# Designing a minibinder against a Synechococcus pentapeptide repeat protein

The target is a pentapeptide repeat-containing protein from an unclassified Synechococcus.

Target sequence: IEANLSQANLIWANLSGANLSGANLSGANLSGADLSRADLRGANLRGAKLGGTNLKGANLWGAKLSPGWDQFADLKGAILPDGAIHP

Starting binder sequence: SYRERTKDLVFDAEAKPRKAYQALLARVNSGDSGFDESDFESTAETAEEELREMYEELKENGADELAEALLEHIEDLEENVEIVLSEVRAQR

This is the structural model for those sequences.
Amino acid sequence: IEANLSQANLIWANLSGANLSGANLSGANLSGADLSRADLRGANLRGAKLGGTNLKGANLWGAKLSPGWDQFADLKGAILPDGAIHP
Amino acid sequence: SYRERTKDLVFDAEAKPRKAYQALLARVNSGDSGFDESDFESTAETAEEELREMYEELKENGADELAEALLEHIEDLEENVEIVLSEVRAQR
């Protein structure tokens, strides 16, 4: 069963290493959250706020995201939605 | 580049309020109704000031699109600080 966290308030939440594959995070406020090494494969992140979010080493393969999602997110070592690894 | 410097500043400036918030939250979650949010408030104010200084530098140097993105982030930060403070104070 995939988590439904649509519109959730996750401001500065510690979610490092969390399994959120396929989760519905649409519209969630993840500002400043720690999602380092989280599994976000196929997650719906459209409309989510990701400014200041730590995504180091996170797996975003197949995740759905809005334009500009990565503006102020830390992506070192992350697997990007297209499968590339962020340097 | 201004893009990289601004991203780095967002993380560096927000590290202290994030740490203070986590310490505050731990006291709240342990049932301590005598918690004190002043460290969080003070570090959040400092972070907001640092980011607004970068905003002004970006504007002065013609990086208008990045400045506008940073301003939106600052406004989100201010709103988020108010949200989490309200939630914490409701536990008192």

All structures and outcomes described here are predictions from a model, and none has been checked by experiment.

## Helices 1 and 3 around target I11 and W12

Trial 1 makes E14->Q in helix 1 of the starting binder, where E14 only grazes target G52. Computed binding goes down, so the starting design remains the incumbent, the best design so far. Q14 hydrogen-bonds to target W12 and rests against target G32 and G52. Losses elsewhere may outweigh these gains, among them the hydrogen bond from binder K7 to the backbone of target A73.

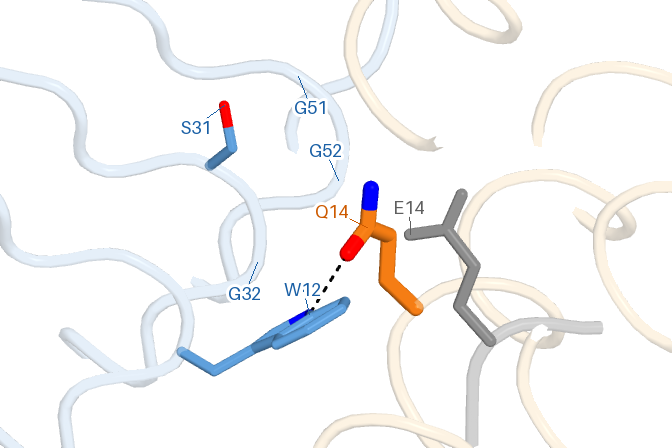
E14->Q near target W12, G32 and G52, with the old side chain in gray, the new one in orange and target residues in blue. In every panel, a dashed line is a polar contact in that particular model; some don't hold up in repeat predictions, and the text doesn't count them.

Trial 2 combines Q22->M + N80->L. Binder Q22, in helix 1, hydrogen-bonds to the backbone of target W12, while N80, in helix 3, lies against target I11 and hydrogen-bonds to target N29 and S31. The pair is strongly disfavored by the calculation. M22 meets target W12 and A13, and L80 meets target I11 and W12. Nonpolar contact seems a poor substitute for those hydrogen bonds, though neither mutation can be blamed alone.

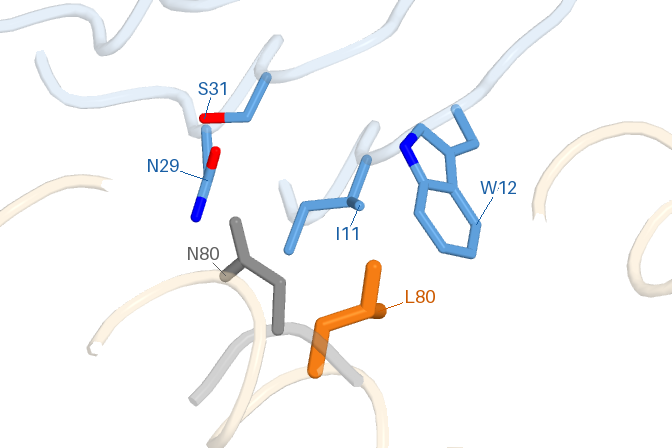
N80->L with target I11, W12, N29 and S31.

In trial 3, Q22->W alone replaces the glutamine bonded to the backbone of target W12. The variant underperforms in silico. Binder W22 keeps a hydrogen bond to that backbone and also reaches target N14, so the contacts do not explain the decline.

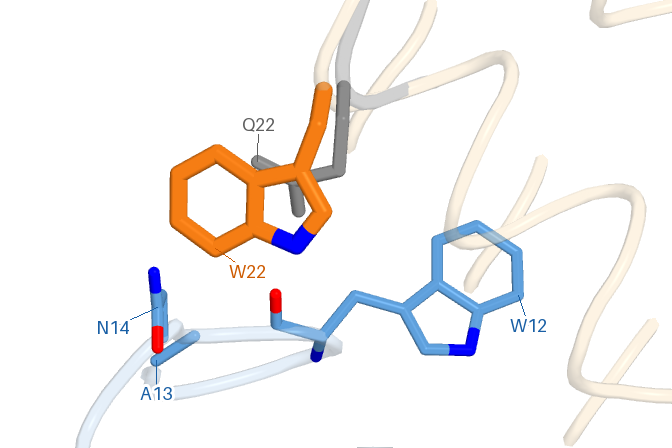
Q22->W beside target W12, A13 and N14.

Trial 4 tests N80->T, shortening the side chain that touches target I11 and bonds to target N29 and S31. Computed binding drops sharply. T80 sits against target I11 and W12, but the hydrogen bonds are gone, as they are with leucine. Asparagine's amide probably has the reach and geometry that this polar patch requires.

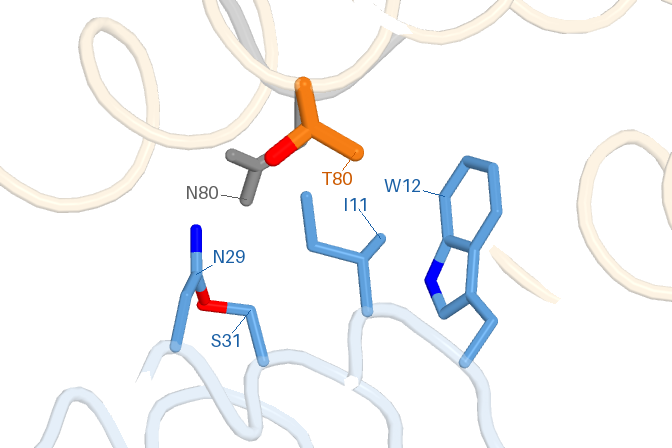
N80->T among target I11, W12, N29 and S31.

Trial 5, V84->A, trims a helix 3 residue that leans on target I11. The mutation is predicted to destabilize the complex greatly. A84 touches target W12 instead, and binder R18 loses its hydrogen bond to the backbone of target G32. A lone methyl group is likely too small to cover the target's isoleucine.

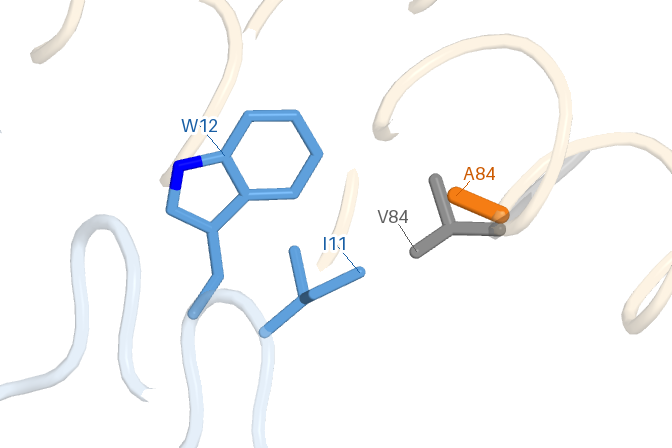
V84->A next to target I11 and W12.

## The target surface from K49 to D74

Trial 6 introduces H73->F in helix 3, where the histidine contacts target G51 and F72. The result is inferior by the score. F73 keeps both partners, but binder L70 parts from target F72, and binder F11 from target T53. A larger, wholly nonpolar ring may disturb the packing around it.

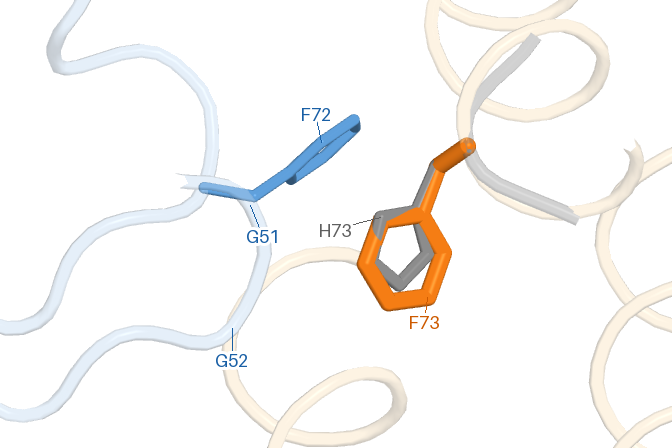
H73->F with target G51, G52 and F72.

Trial 7 makes F11->N in helix 1, removing a ring that spreads across target G52, T53, F72, A73 and D74. Computed binding is essentially unchanged, and the incumbent stays. N11 retains only target D74, and binder K7, A69 and L70 lose contacts with target A73, Q71 and F72, respectively. Gains elsewhere may compensate, notably a hydrogen bond from binder E14 to target W12.

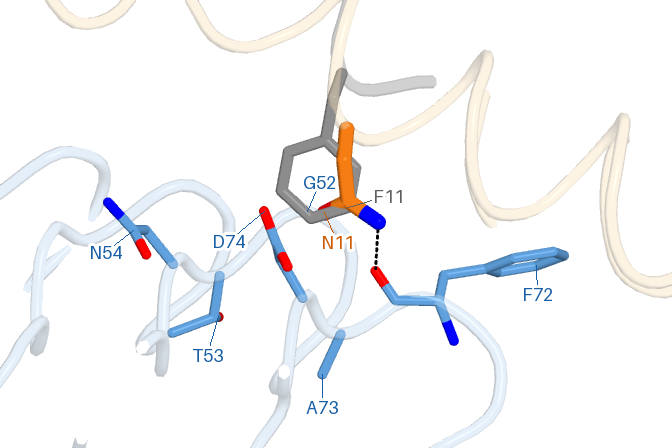
F11->N facing target G52, T53, F72, A73 and D74.

In trial 8, D76->V replaces the helix 3 aspartate that forms a salt bridge with target K49. The calculation disfavors it. V76 is only marginally in contact with target S31 and K49. The likely cost is that a short, uncharged side chain neither pairs with the lysine nor packs well along it.

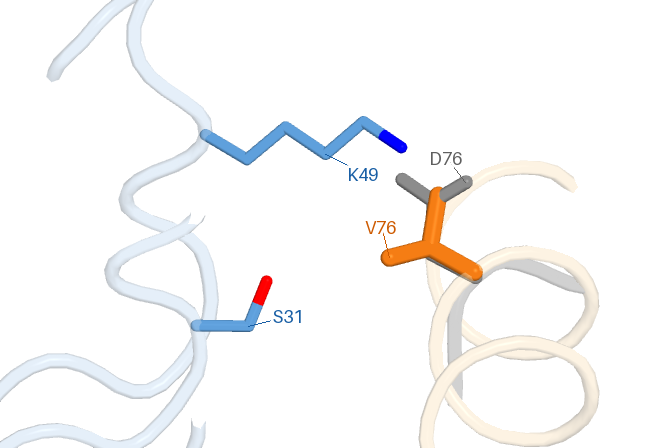
D76->V near target S31 and K49.

Trial 9, F11->Y, adds a hydroxyl to the ring lying over target G52, T53 and F72 through D74. This design is far inferior to the incumbent by the score. Y11 hydrogen-bonds to target N54 and keeps only target D74 of its former partners. Binder K7, A69 and L70 lose the same contacts as with asparagine, so those losses alone cannot explain the result. The longer side chain may simply not fit.

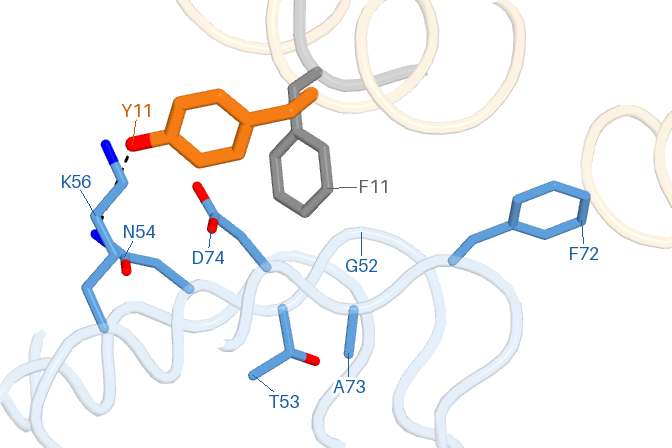
F11->Y with target G52, N54, F72 and D74.

Trial 10 tries F11->W, placing a double ring where phenylalanine covers that same patch. Computed binding goes down steeply. Binder W11 touches target G52 and N54 but leaves target F72, A73 and D74. Both enlarged aromatics end up against target N54, which suggests a size limit at the original site.

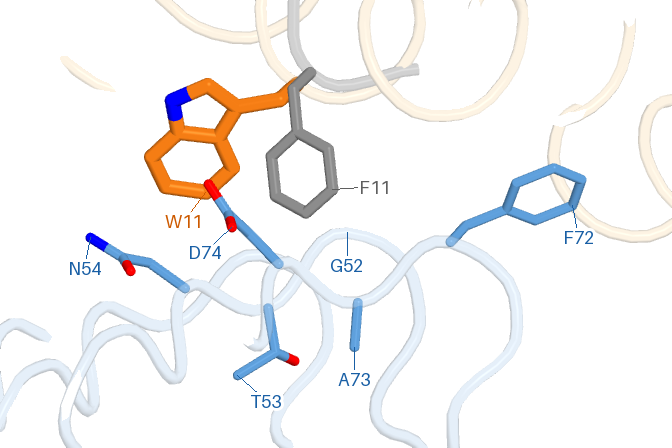
F11->W with target G52, N54, F72, A73 and D74.

Trial 11 pairs F11->A + V84->E, changing both the ring over target G52 and F72 and the valine on target I11. Together they are predicted to destabilize the complex. Binder A11 scarcely reaches target D74, while E84 lies along target I11 and W12 and hydrogen-bonds to target N9. Lost packing at binder position 11 or a charge beside nonpolar residues could be responsible; the trial does not separate them.

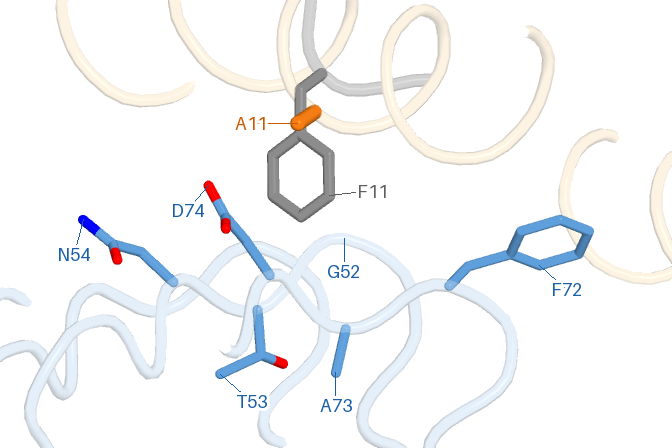
F11->A opposite target G52, T53, F72, A73 and D74.

Trial 12 combines F11->L + H73->E. Both original rings touch target F72, with binder H73 also on target G51 and F11 on the neighboring patch. The pair outperforms the starting design in silico and becomes the incumbent, so both mutations carry forward. L11 fits against target G52, A73 and D74, and E73 against target F72. Binder E14 gains a hydrogen bond to target W12 and contact with target G32 and G52. Leucine may fill the site without crowding it: unlike the other position 11 variants, this design keeps the bond from binder K7 to target A73. Neither mutation is tested alone, however.

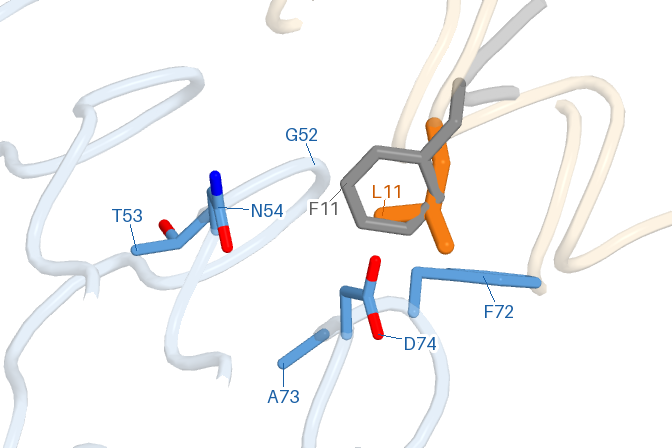
F11->L alongside target G52, F72, A73 and D74.

## Helix 1 and its neighbors at target W12 and F72

Trial 13 applies E14->Q + V84->T to the new incumbent. Here binder E14 hydrogen-bonds to target W12 and touches target G32 and G52, while V84 contacts target I11 and W12. The variant is about level by the score and is not kept. Both new residues retain those partners, although a backbone hydrogen bond to target W12 is lost. Their similar shapes probably preserve the fit. Since E14->Q alone is disfavored in the starting design, its effect may depend on the surrounding sequence.

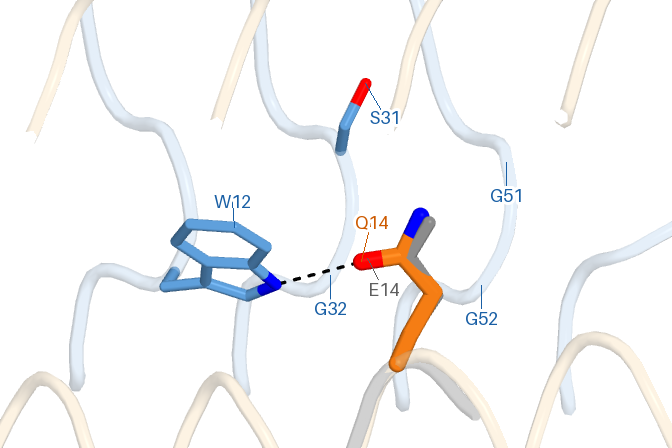
E14->Q amid target W12, S31, G32, G51 and G52.

Trial 14 makes E14->R + E73->D, reversing the charge beside target W12, G32 and G52 and shortening the side chain on target F72. The design underperforms badly in silico. R14 only skims the surface and loses the hydrogen bonding to target W12. D73 still touches target F72, but binder L66 no longer does. Arginine may be too long for its site, though the aspartate could also contribute.

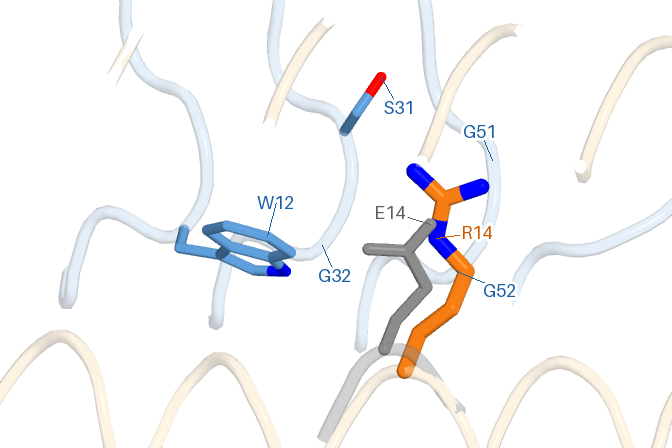
E14->R near target W12, G32 and G52.

In trial 15, Y21->P replaces a helix 1 tyrosine that rests on target W12. The calculation heavily disfavors the change. The model cannot place this binder reliably, so no new contacts can be described. Proline removes the aromatic ring and lacks the backbone NH used in helical hydrogen bonding, so it plausibly distorts helix 1 as well.

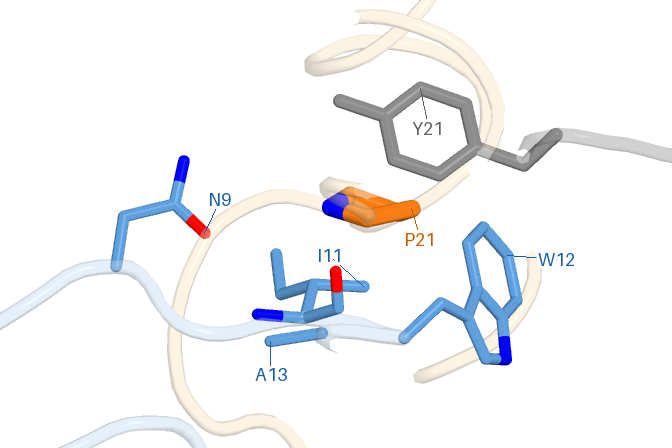
Y21->P, with the variant overlaid on the incumbent's pose, near target N9, I11, W12 and A13.

Trial 16 tests K7->L + E73->D. Both binder residues touch target F72, and K7, in helix 1, also hydrogen-bonds to the backbone of target A73. Computed binding falls a long way. L7 and D73 remain on target F72, but the hydrogen bond disappears. That loss is one possible cause. Another is E73->D, which this variant shares with trial 14.

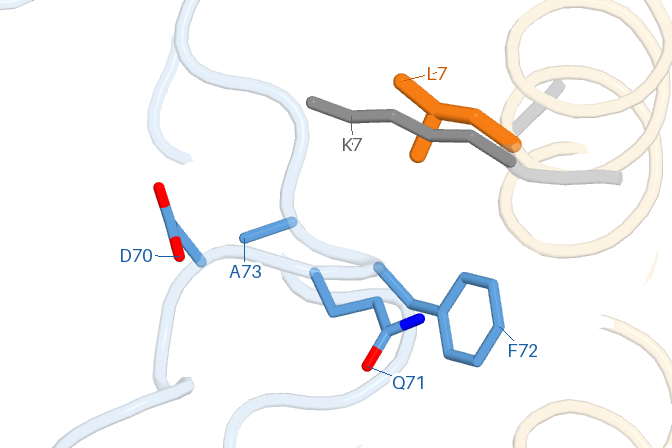
K7->L beside target D70, Q71, F72 and A73.

Trial 17, P17->I, replaces a helix 1 proline that contacts target W12 in the incumbent. The mutation is predicted to stabilize the complex, and the variant becomes the incumbent. I17 stays on target W12. Binder N80 gains contact with that tryptophan and binder R18 with target A33, while binder L77 and L66 lose target W12 and F72, respectively. Isoleucine may allow a more regular helix while offering the indole ring more nonpolar surface.

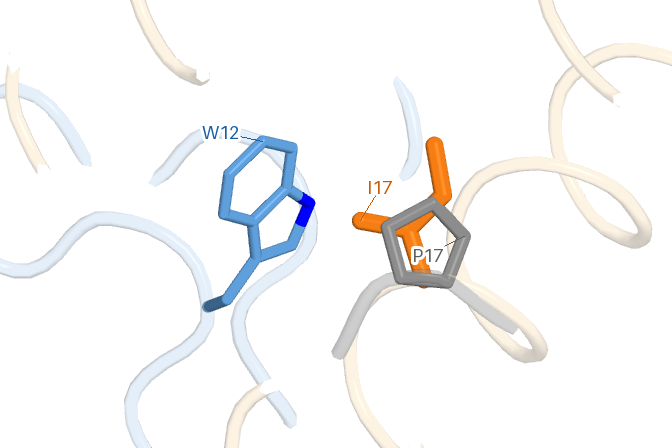
P17->I against target W12.

## Helix 3 at target F72 and K49

Trial 18 makes L66->M in helix 3, where the leucine now only brushes target Q71 and F72. The calculation shows no real preference, and the incumbent is retained. The flexible M66 does reach target F72, but this peripheral contact apparently adds little.

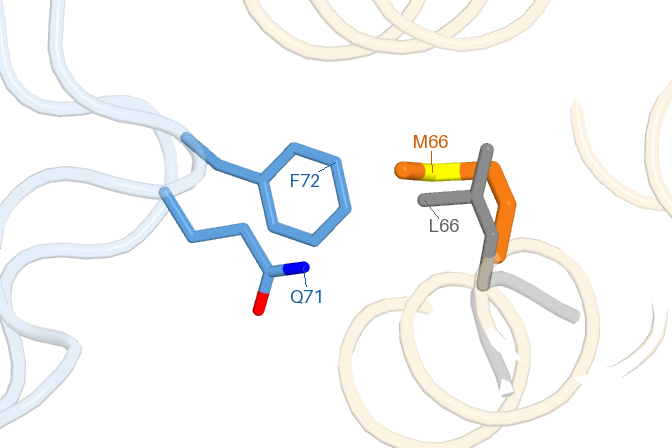
L66->M next to target Q71 and F72.

Trial 19 puts D76->W at the salt bridge with target K49. Computed binding holds about steady, so the mutation is not adopted. W76 lies along the lysine, and binder E73 takes over the salt bridge. This may explain the contrast with D76->V, which hardly reaches the lysine and is made in a design without E73.

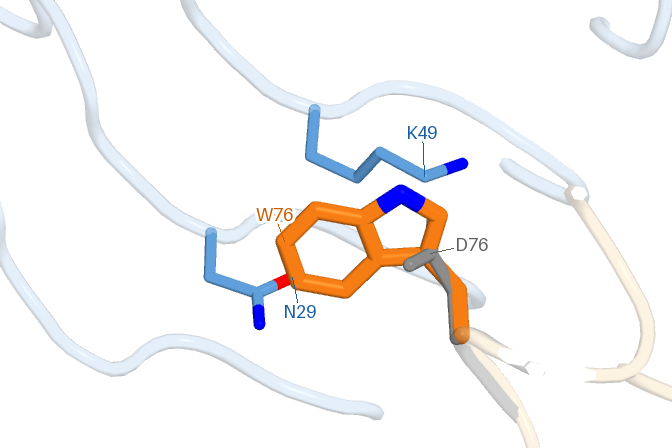
D76->W with target N29 and K49.

## The interface as a whole

The best design overall comes from trial 17 and carries F11->L + P17->I + H73->E. It is far superior to the starting design by the score, and its interface is predicted with confidence.

Final binder sequence: SYRERTKDLVLDAEAKIRKAYQALLARVNSGDSGFDESDFESTAETAEEELREMYEELKENGADELAEALLEEIEDLEENVEIVLSEVRAQR

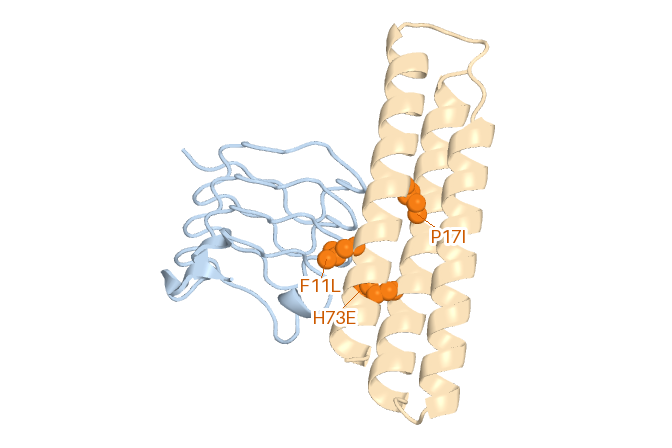
The final complex, with the target in pale blue, the binder in pale orange and side chains that differ from the start as orange spheres.

The predictions favor a binder that surrounds the target's exposed I11, W12 and F72 and hydrogen-bonds to the loops beside them. Binder I17, R18, Y21, F40, N80, V81 and V84 gather around target W12, while E14 and Q22 hydrogen-bond to it. Binder N80, I83 and V84 cover target I11, and binder T6, K7, V10, A69 and E73 surround target F72.

On binder helix 1, the favored set is lysine at 7 to reach the target backbone, medium-sized leucine at 11, glutamate at 14, nonpolar isoleucine at 17, tyrosine at 21 and glutamine at 22. On helix 3, it is glutamate at 73, asparagine at 80 for target N29 and S31, a valine-sized residue at 84, and an acidic partner for target K49. The gain from binder L11 and E73 is shown only for the pair.

The predictions argue against aromatics larger than phenylalanine at binder position 11, proline at 17 or 21, tryptophan at 22, phenylalanine at 73, valine at 76, loss of the amide at 80 and alanine at 84. Binder L7, R14 and D73 are suspect, though tested only in combinations. An added contact does not by itself raise computed binding, especially when an existing hydrogen bond is given up for it.